# Fitting a minibinder to a MarR family regulator

The target is a MarR family transcriptional regulator from Pseudomonadota, possibly just one domain of the full protein. The site is mostly helical, with small hydrophobic side chains set among polar and positively charged ones. The binder is a helical miniprotein of 63 residues.

Target sequence: MPPKHNPLKLNPLQMKTLVLFQELARHPESSSPLDSGDVFLSQLPHPHGNHFHVGHKVALSKDASGLTNQAVWTVLERKGLIKASFPVAVTLTAAGIAYDTGIADQILHGSDH

Starting binder: DELTDAIEALIKKIVKENPDPQKEQSKLIKAIISASSSSGSSDSADDALNALTVAWDKVMKSS

Backbone model:
Amino acid sequence: MPPKHNPLKLNPLQMKTLVLFQELARHPESSSPLDSGDVFLSQLPHPHGNHFHVGHKVALSKDASGLTNQAVWTVLERKGLIKASFPVAVTLTAAGIAYDTGIADQILHGSDH
Amino acid sequence: DELTDAIEALIKKIVKENPDPQKEQSKLIKAIISASSSSGSSDSADDALNALTVAWDKVMKSS
């Protein structure tokens, strides 16, 4: 069967990082929708300890190492999923918002405390 | 492949020898993009950047 997930064949760290950006984009306190349909993120998490909150979800800090990996941001930008201002800000494009990594539920936890 | 192996070896040396390796990652990214422009293929830059993504994360997590 052709894959329904990850059609650009992002590696796991690229996918994990995009999942975190996508969740931040869903929350108005951390995002600003633009007229183009892109979503600007100016408040990126700085994980400490072994987990951190992303909106109402929880992520493990080990899954967030891409937030400080400039090569991750560079690939996501070259694939058309983000516009990067590493390390301070990122804008998700419409493609980045819609991209189905297939692993969001593996990265984002904690809806049932 | 040989490019991925070369990048990983270079990253290990950079992290061992530099107190602020982030500046060196930026230089590597620019070099990869510049080298692919000479070859005329954006796909080779993407392959090298993917390798850099993986190798960098592996080295940073193991240190």

All structures and binding outcomes here are predictions from a modelled interface; none is measured.

At the start, the binder's second helix lies against target Gln70, Ala71 and Thr74. Its third helix runs from target Arg78, past Val72 and Leu13, to Ser65 and Lys62. In each round, a script makes several replacements in the best design so far. Replaced residues always belong to the binder.

## Where the second and third helices meet the target

Round 1 puts threonine in place of Ser26, histidine in place of Ile29, valine in place of Ile33 and leucine in place of Asn50. Ile29 rests against target Gln70, Ala71 and Thr74, Asn50 hydrogen-bonds to target Gln14, and the other two only graze the site.

Predicted binding is much weaker, and the variant has no reliable placement on the target. Leucine cannot keep the asparagine's hydrogen bond, and histidine is a more polar packing partner than isoleucine. Either may contribute.

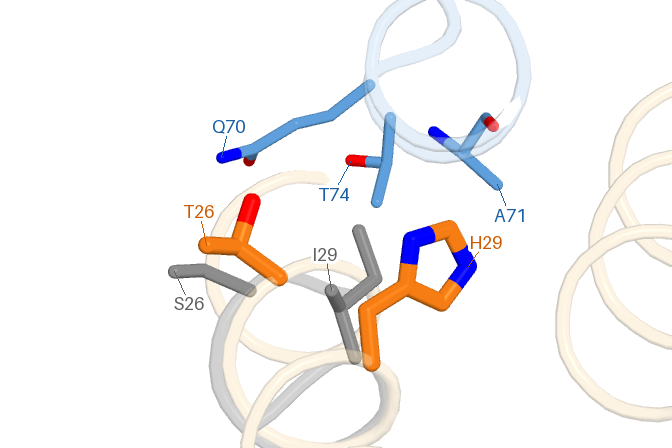
Histidine in place of Ile29 and threonine in place of Ser26, overlaid on the earlier pose, with old side chains gray, new ones orange and target Gln70, Ala71 and Thr74 blue. In every panel, a dashed line is a polar contact in that particular model; a bond that most other predictions lack is treated as absent in the text.

Round 2 tries tryptophan in place of Gln25 and alanine in place of Ser26, both on the second helix. Gln25 hydrogen-bonds to target Asn69 and the backbone of Gln70, a residue that Ser26 brushes.

The modelled interface deteriorates sharply, leaving the binding position uncertain. A bulky indole may fit poorly where a slender amide reaches polar partners.

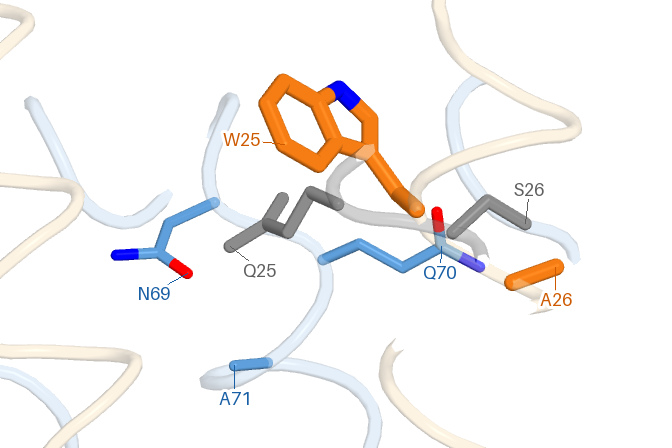
Tryptophan in place of Gln25 and alanine in place of Ser26, beside target Asn69, Gln70 and Ala71.

On the third helix, round 3 brings aspartate in place of Ser42, asparagine in place of Leu49 and phenylalanine in place of Asn50. Ser42 grazes target Arg78, Leu49 covers target Thr74, Val75 and Arg78, and Asn50 bonds to target Gln14.

Predicted binding is greatly reduced, with no dependable complex. Making a hydrophobic contact polar and a polar contact hydrophobic plausibly mismatches both.

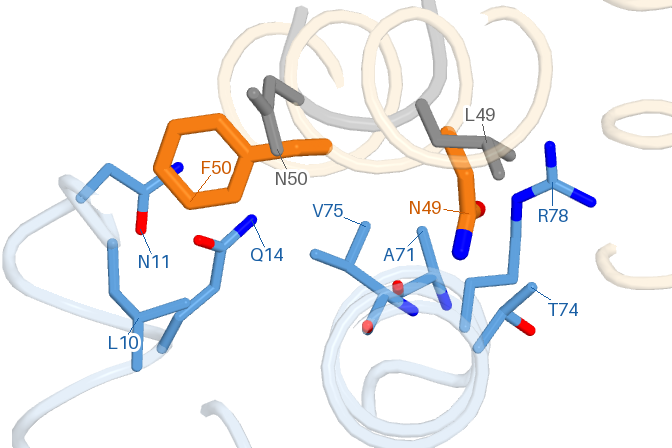
Asparagine in place of Leu49 and phenylalanine in place of Asn50, overlaid on the earlier pose near target Gln14, Thr74, Val75 and Arg78.

## The patch around target Leu13 and Val72

Round 4 places leucine in place of Ala45, valine in place of Thr53 and glutamate in place of Ser62. Ala45 scarcely reaches target Arg78, and Ser62 has no lasting contact. Thr53 sits against target Leu13 and Val72, its backbone hydrogen-bonded to target Asn69.

Predicted binding is improved, and all three replacements are carried forward. Leu45 lies against target Arg78, while Val53 keeps the threonine's contacts and adds target Ala71. Glu62 stays free, and binder Ile29 loses touch with target Thr74. Added hydrophobic packing is a likely reason, though no single replacement can take the credit.

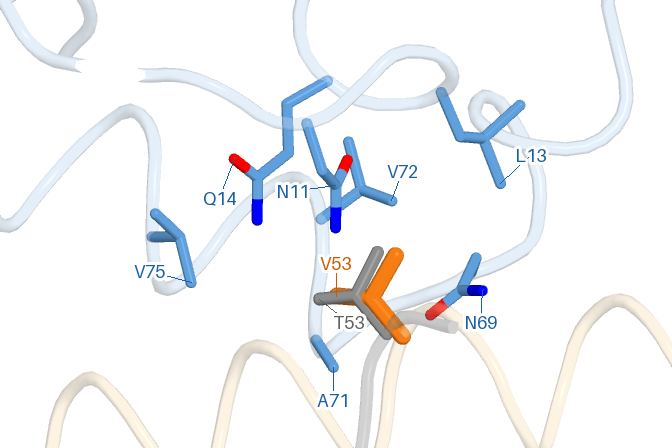
Valine in place of Thr53, among target Leu13, Asn69, Ala71 and Val72.

Round 5 has isoleucine in place of Val53, glutamate in place of Asp57 and phenylalanine in place of Lys61. Val53 occupies the patch just described, Asp57 touches target Leu13 and hydrogen-bonds to Ser65, and Lys61 bonds to the backbone of target Lys62.

Predicted binding is far weaker. Ile53 reaches target Gln14 but loses the backbone bond to Asn69. Glu57 keeps the aspartate's partners and adds a bond to target Asn69, while Phe61 trades the lysine's bond for packing against target Ser65. The lost bonds may outweigh the new contacts.

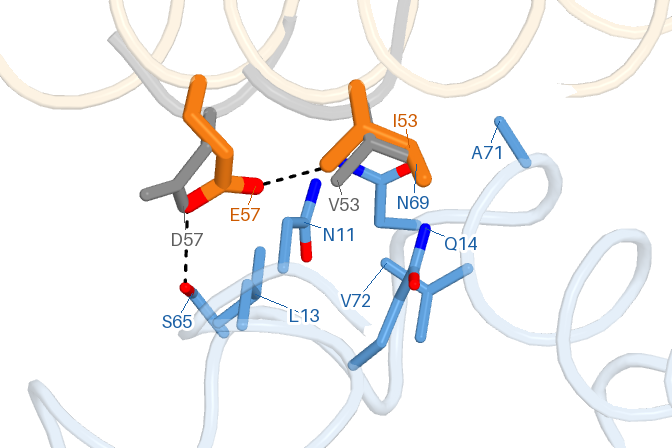
Isoleucine in place of Val53 and glutamate in place of Asp57, with target Leu13, Gln14, Ser65 and Asn69.

Round 6 combines tyrosine in place of Gln25, aspartate in place of Leu45, threonine in place of Val53 and lysine in place of Glu62. The first three old residues meet the target at Asn69 and Gln70, at Arg78, and at the Leu13 patch, respectively. Glu62 has no partner.

Predicted binding is essentially unchanged, so the round 4 design stays. Tyr25 still bonds to target Asn69, Asp45 forms a salt bridge with target Arg78, and Thr53 exchanges packing on target Leu13 for a hydrogen bond to Asn11. Binder Gln22 and Ser26 gain bonds to target Gln70, while binder Leu49 and Leu52 lose some packing. Polar gains may offset hydrophobic losses.

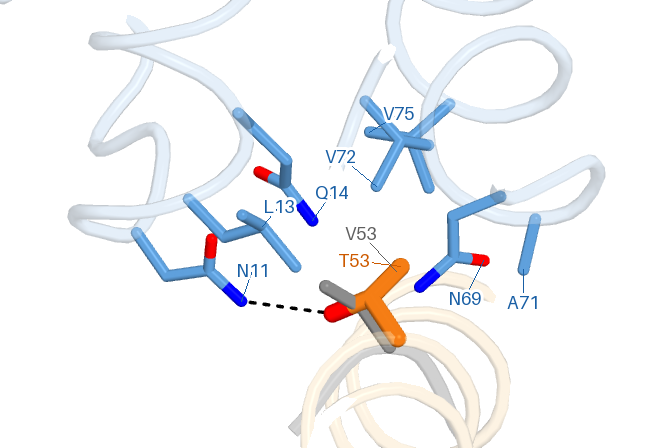
Threonine in place of Val53, near target Asn11, Leu13, Ala71 and Val72.

## The binder's scaffold and the edge at target Arg78

Round 7 introduces leucine in place of Val15 on the first helix and glutamate in place of Ser38 on the second. Neither old residue holds a contact with the target.

The modelled interface improves, and both replacements are kept. The new residues also lack steady contacts, although binder Lys61 gains a hydrogen bond to target Ser65. The effect may be indirect; the contacts do not show how it arises.

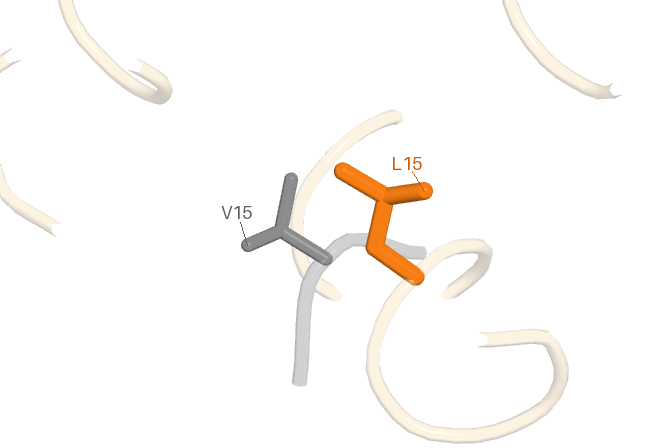
Leucine in place of Val15, with no target residue near enough to draw.

Round 8 sets arginine in place of Ser42 and serine in place of Asp46. Ser42 skims target Arg78, while Asp46 now forms salt bridges with target Arg78 and Lys79.

Predicted binding is sharply reduced, and no convincing arrangement emerges. Removing an acid and adding a positive charge beside this basic edge probably turns attraction into repulsion.

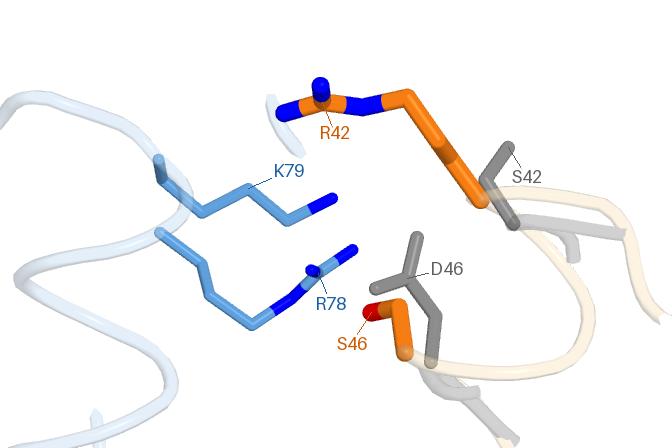
Serine in place of Asp46 and arginine in place of Ser42, overlaid on the earlier pose beside target Arg78 and Lys79.

Round 9 uses valine in place of Thr4, alanine in place of Ser36 and glutamate in place of Ser42. Of the old residues, only Ser42 grazes the target, at Arg78.

Predicted binding stays about the same, and the variant is set aside. Glu42 does form a salt bridge with target Arg78, but a charge pair at an edge may gain little over contact with water.

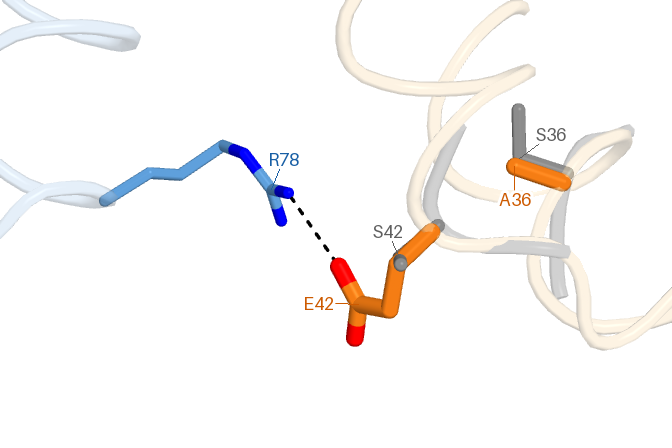
Glutamate in place of Ser42 and alanine in place of Ser36, with target Arg78.

## Across the site, from target Asn69 to Arg78

Round 10 puts isoleucine in place of Gln22, asparagine in place of Gln25, leucine in place of Val53 and glutamate in place of Asp57. Gln22 lightly touches target Gln70 and Pro87, and Gln25 bonds to target Asn69 and Gln70. Val53 and Asp57 both lean on target Leu13.

The modelled interface deteriorates severely, with no trustworthy placement. Asparagine may be too short for the glutamine's bonds, while the longer side chains at 53 and 57 may crowd the target.

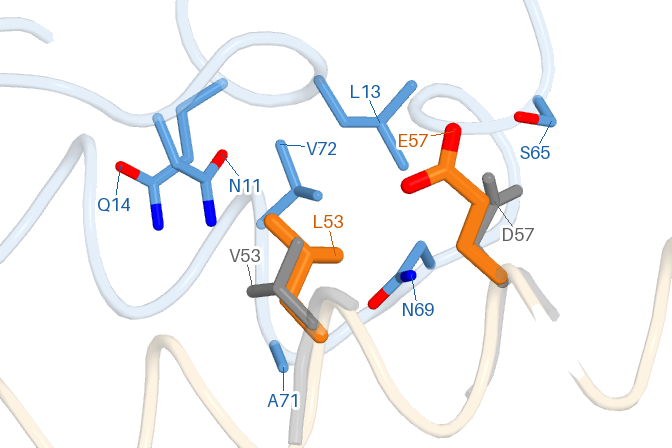
Leucine in place of Val53 and glutamate in place of Asp57, overlaid on the earlier pose near target Leu13, Ser65, Asn69 and Val72.

Round 11 brings alanine in place of Ile14, alanine in place of Ser39, glutamate in place of Ser42 and leucine in place of Ser44. Apart from Ser42 brushing target Arg78, none engages the target.

Predicted binding is stronger, and this becomes the best design so far. Glu42 pairs with target Arg78, the only direct contact among the new residues. Binder Trp56 settles against target Asn69, and binder Gln25 shifts a bond from that residue to the backbone of target Thr68. Binder Asp46 and Lys61 release target Lys79 and Ser65, respectively. Since Glu42 brings no clear gain in round 9, the benefit probably involves its companions.

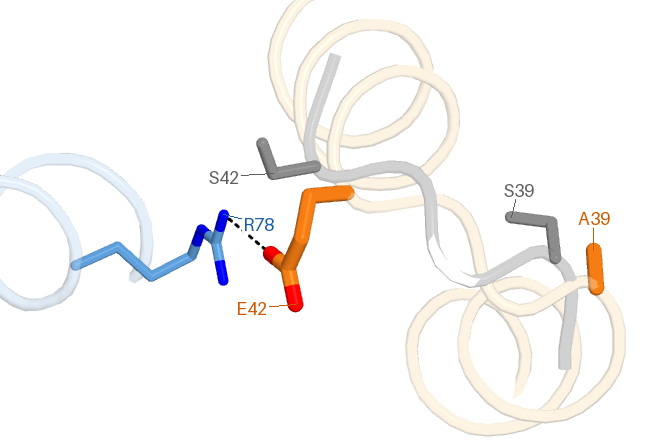
Glutamate in place of Ser42 and alanine in place of Ser39, with target Arg78.

Round 12 tries isoleucine in place of both Gln22, which now rests on target Pro87, and Val53, which meets target Leu13, Ala71 and Val72.

Predicted binding is reduced. Ile22 makes no lasting contact. Ile53 additionally reaches target Gln14 and Val75, but binder Leu49 loses target Thr74, and binder Gln25 switches back from target Thr68 to Asn69. The extra bulk may displace neighbours, though losing Pro87 could also matter.

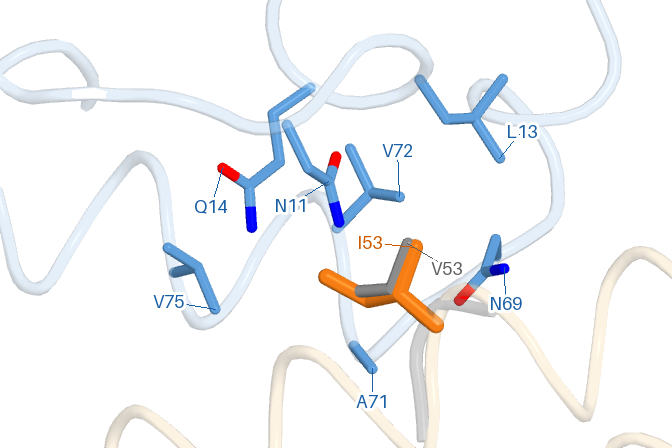
Isoleucine in place of Val53, among target Leu13, Gln14, Ala71, Val72 and Val75.

Round 13 has serine in place of both Glu38 and Glu42, aspartate in place of Leu45 and threonine in place of Val53. Glu38 has no steady partner, Glu42 and Leu45 hold target Arg78, and Val53 fills the patch at target Leu13.

Predicted binding is much weaker. Neither serine holds the target, and Asp45 takes up a salt bridge with target Arg78. Thr53 again swaps target Leu13 for Asn11, while binder Leu49 leaves target Thr74 and Val75 for Arg78. Asp45 and Thr53 are tolerated in round 6, so context seems important, perhaps including the displaced Leu49.

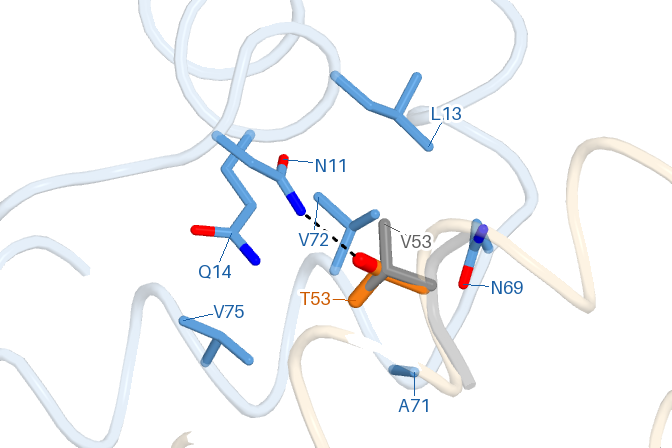
Threonine in place of Val53, beside target Asn11, Leu13, Val72 and Val75.

## Along the face of the third helix

Round 14 introduces arginine in place of each of Glu42, Leu49 and Val53, plus tyrosine in place of Leu45. The old residues span the target from Arg78 across Thr74 and Val75 to Leu13.

The modelled interface deteriorates drastically, and the binder's position is unresolved. Arg42 probably repels target Arg78, while the other arginines bring long, charged chains to a largely nonpolar surface.

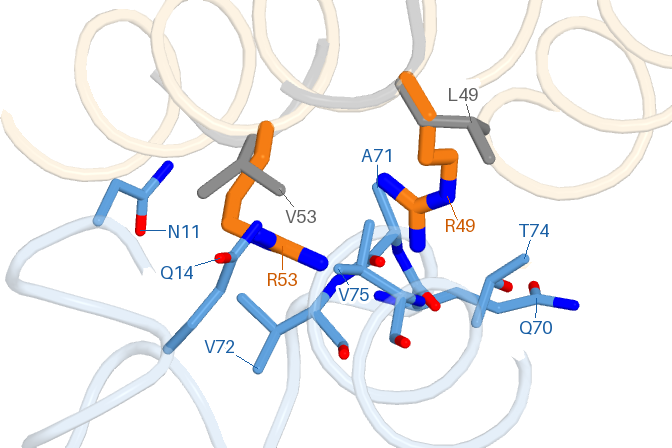
Arginine in place of Val53 and Leu49, overlaid on the earlier pose near target Ala71, Val72, Thr74 and Val75.

Round 15 sets lysine in place of both Asn50 and Val54, and tyrosine in place of Asp57. Asn50 bonds to target Gln14, Val54 just reaches target Asn11, and Asp57 meets target Leu13 and Ser65.

Predicted binding is greatly reduced, without a credible complex. Larger side chains may disrupt the close hydrogen bonds, and added positive charge may suit this site poorly.

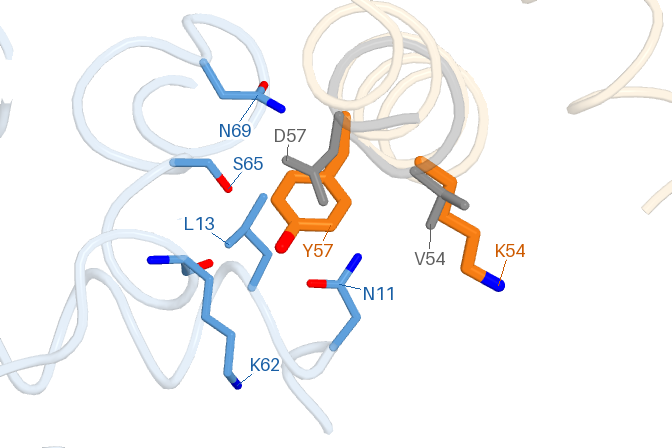
Tyrosine in place of Asp57 and lysine in place of Val54, overlaid on the earlier pose near target Asn11, Leu13 and Ser65.

Round 16 uses threonine in place of Asp46, alanine in place of Leu49 and valine in place of Asp57. Their target partners are, in turn, Arg78, then Thr74 and Val75, then Leu13 and Ser65.

Predicted binding is far weaker, and the model cannot place the binder reliably. The likely cost is a salt bridge, hydrophobic coverage and a hydrogen bond all at once.

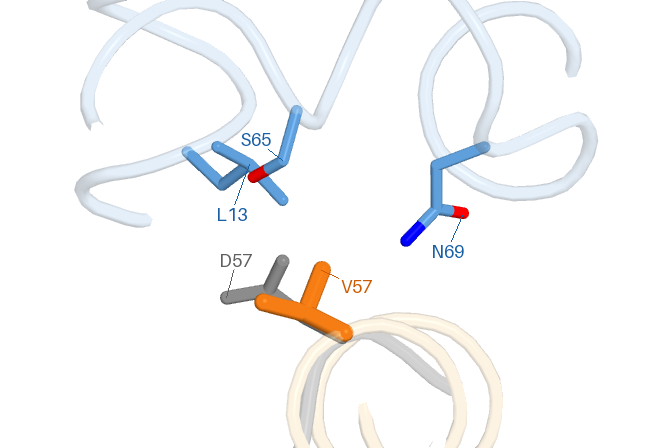
Valine in place of Asp57, overlaid on the earlier pose beside target Leu13, Ser65 and Asn69.

Round 17 combines valine in place of Thr4, glutamate in place of Asp47 and threonine in place of Val53. Only Val53 has steady contacts, with target Leu13, Asn69, Ala71 and Val72.

Predicted binding is about unchanged, and the replacements are not kept. Thr53 gives up target Leu13 and hydrogen-bonds to Asn11. Threonine is nearly valine's shape, so this may be an even trade.

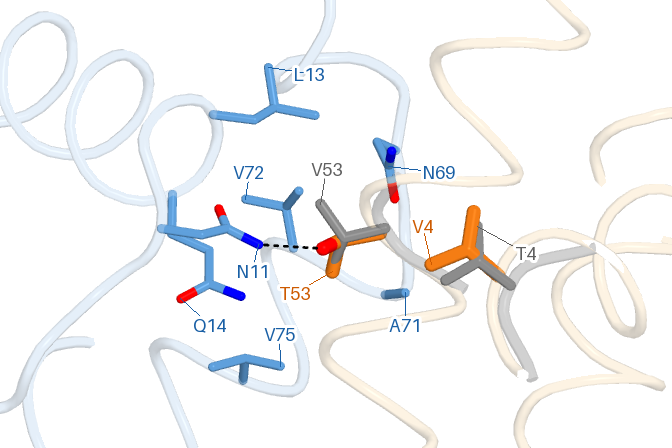
Threonine in place of Val53 and valine in place of Thr4, with target Asn11, Leu13, Ala71 and Val72.

## The whole interface

The best design overall comes from round 11, with much stronger predicted binding than the start. It carries Leu45, Val53 and Glu62 from round 4, Leu15 and Glu38 from round 7, and Ala14, Ala39, Glu42 and Leu44 from round 11.

Final binder: DELTDAIEALIKKALKENPDPQKEQSKLIKAIISASSEAGSEDLLDDALNALVVAWDKVMKES

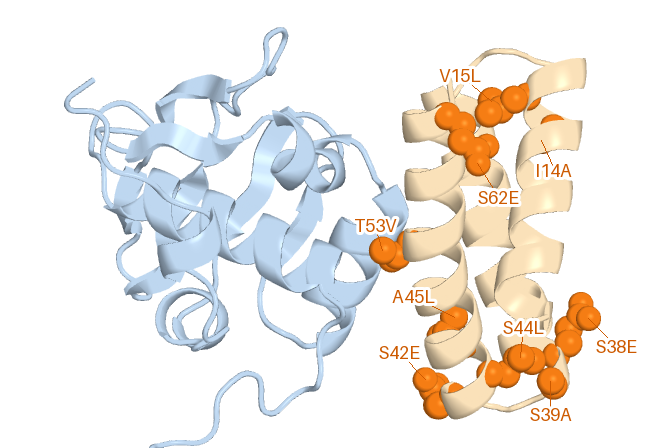
The final complex, with the target pale blue, the binder pale orange and side chains that differ from the start as orange spheres.

Because the replacements come in groups, preferences at single positions are inferences. The predictions favor a hydrophobic centre, with binder Ile29, Leu49, Leu52 and Val53 covering target Leu13, Ala71, Val72, Thr74 and Val75. Position 53 suits a small, branched side chain, either valine or threonine. At target Arg78, they favor binder Asp46, accompanied by Leu45 for packing and Glu42 as a compatible charge.

Around that centre, they favor hydrogen-bonding side chains: binder Gln25 for the target backbone at Thr68 and Gln70, Asn50 for target Gln14, Asp57 for target Ser65 and Lys61 for the backbone of target Lys62. They disfavor positive charge facing target Arg78, a small or polar residue at 49, anything larger than valine or threonine at 53, and giving up the short polar side chains at 50 and 57.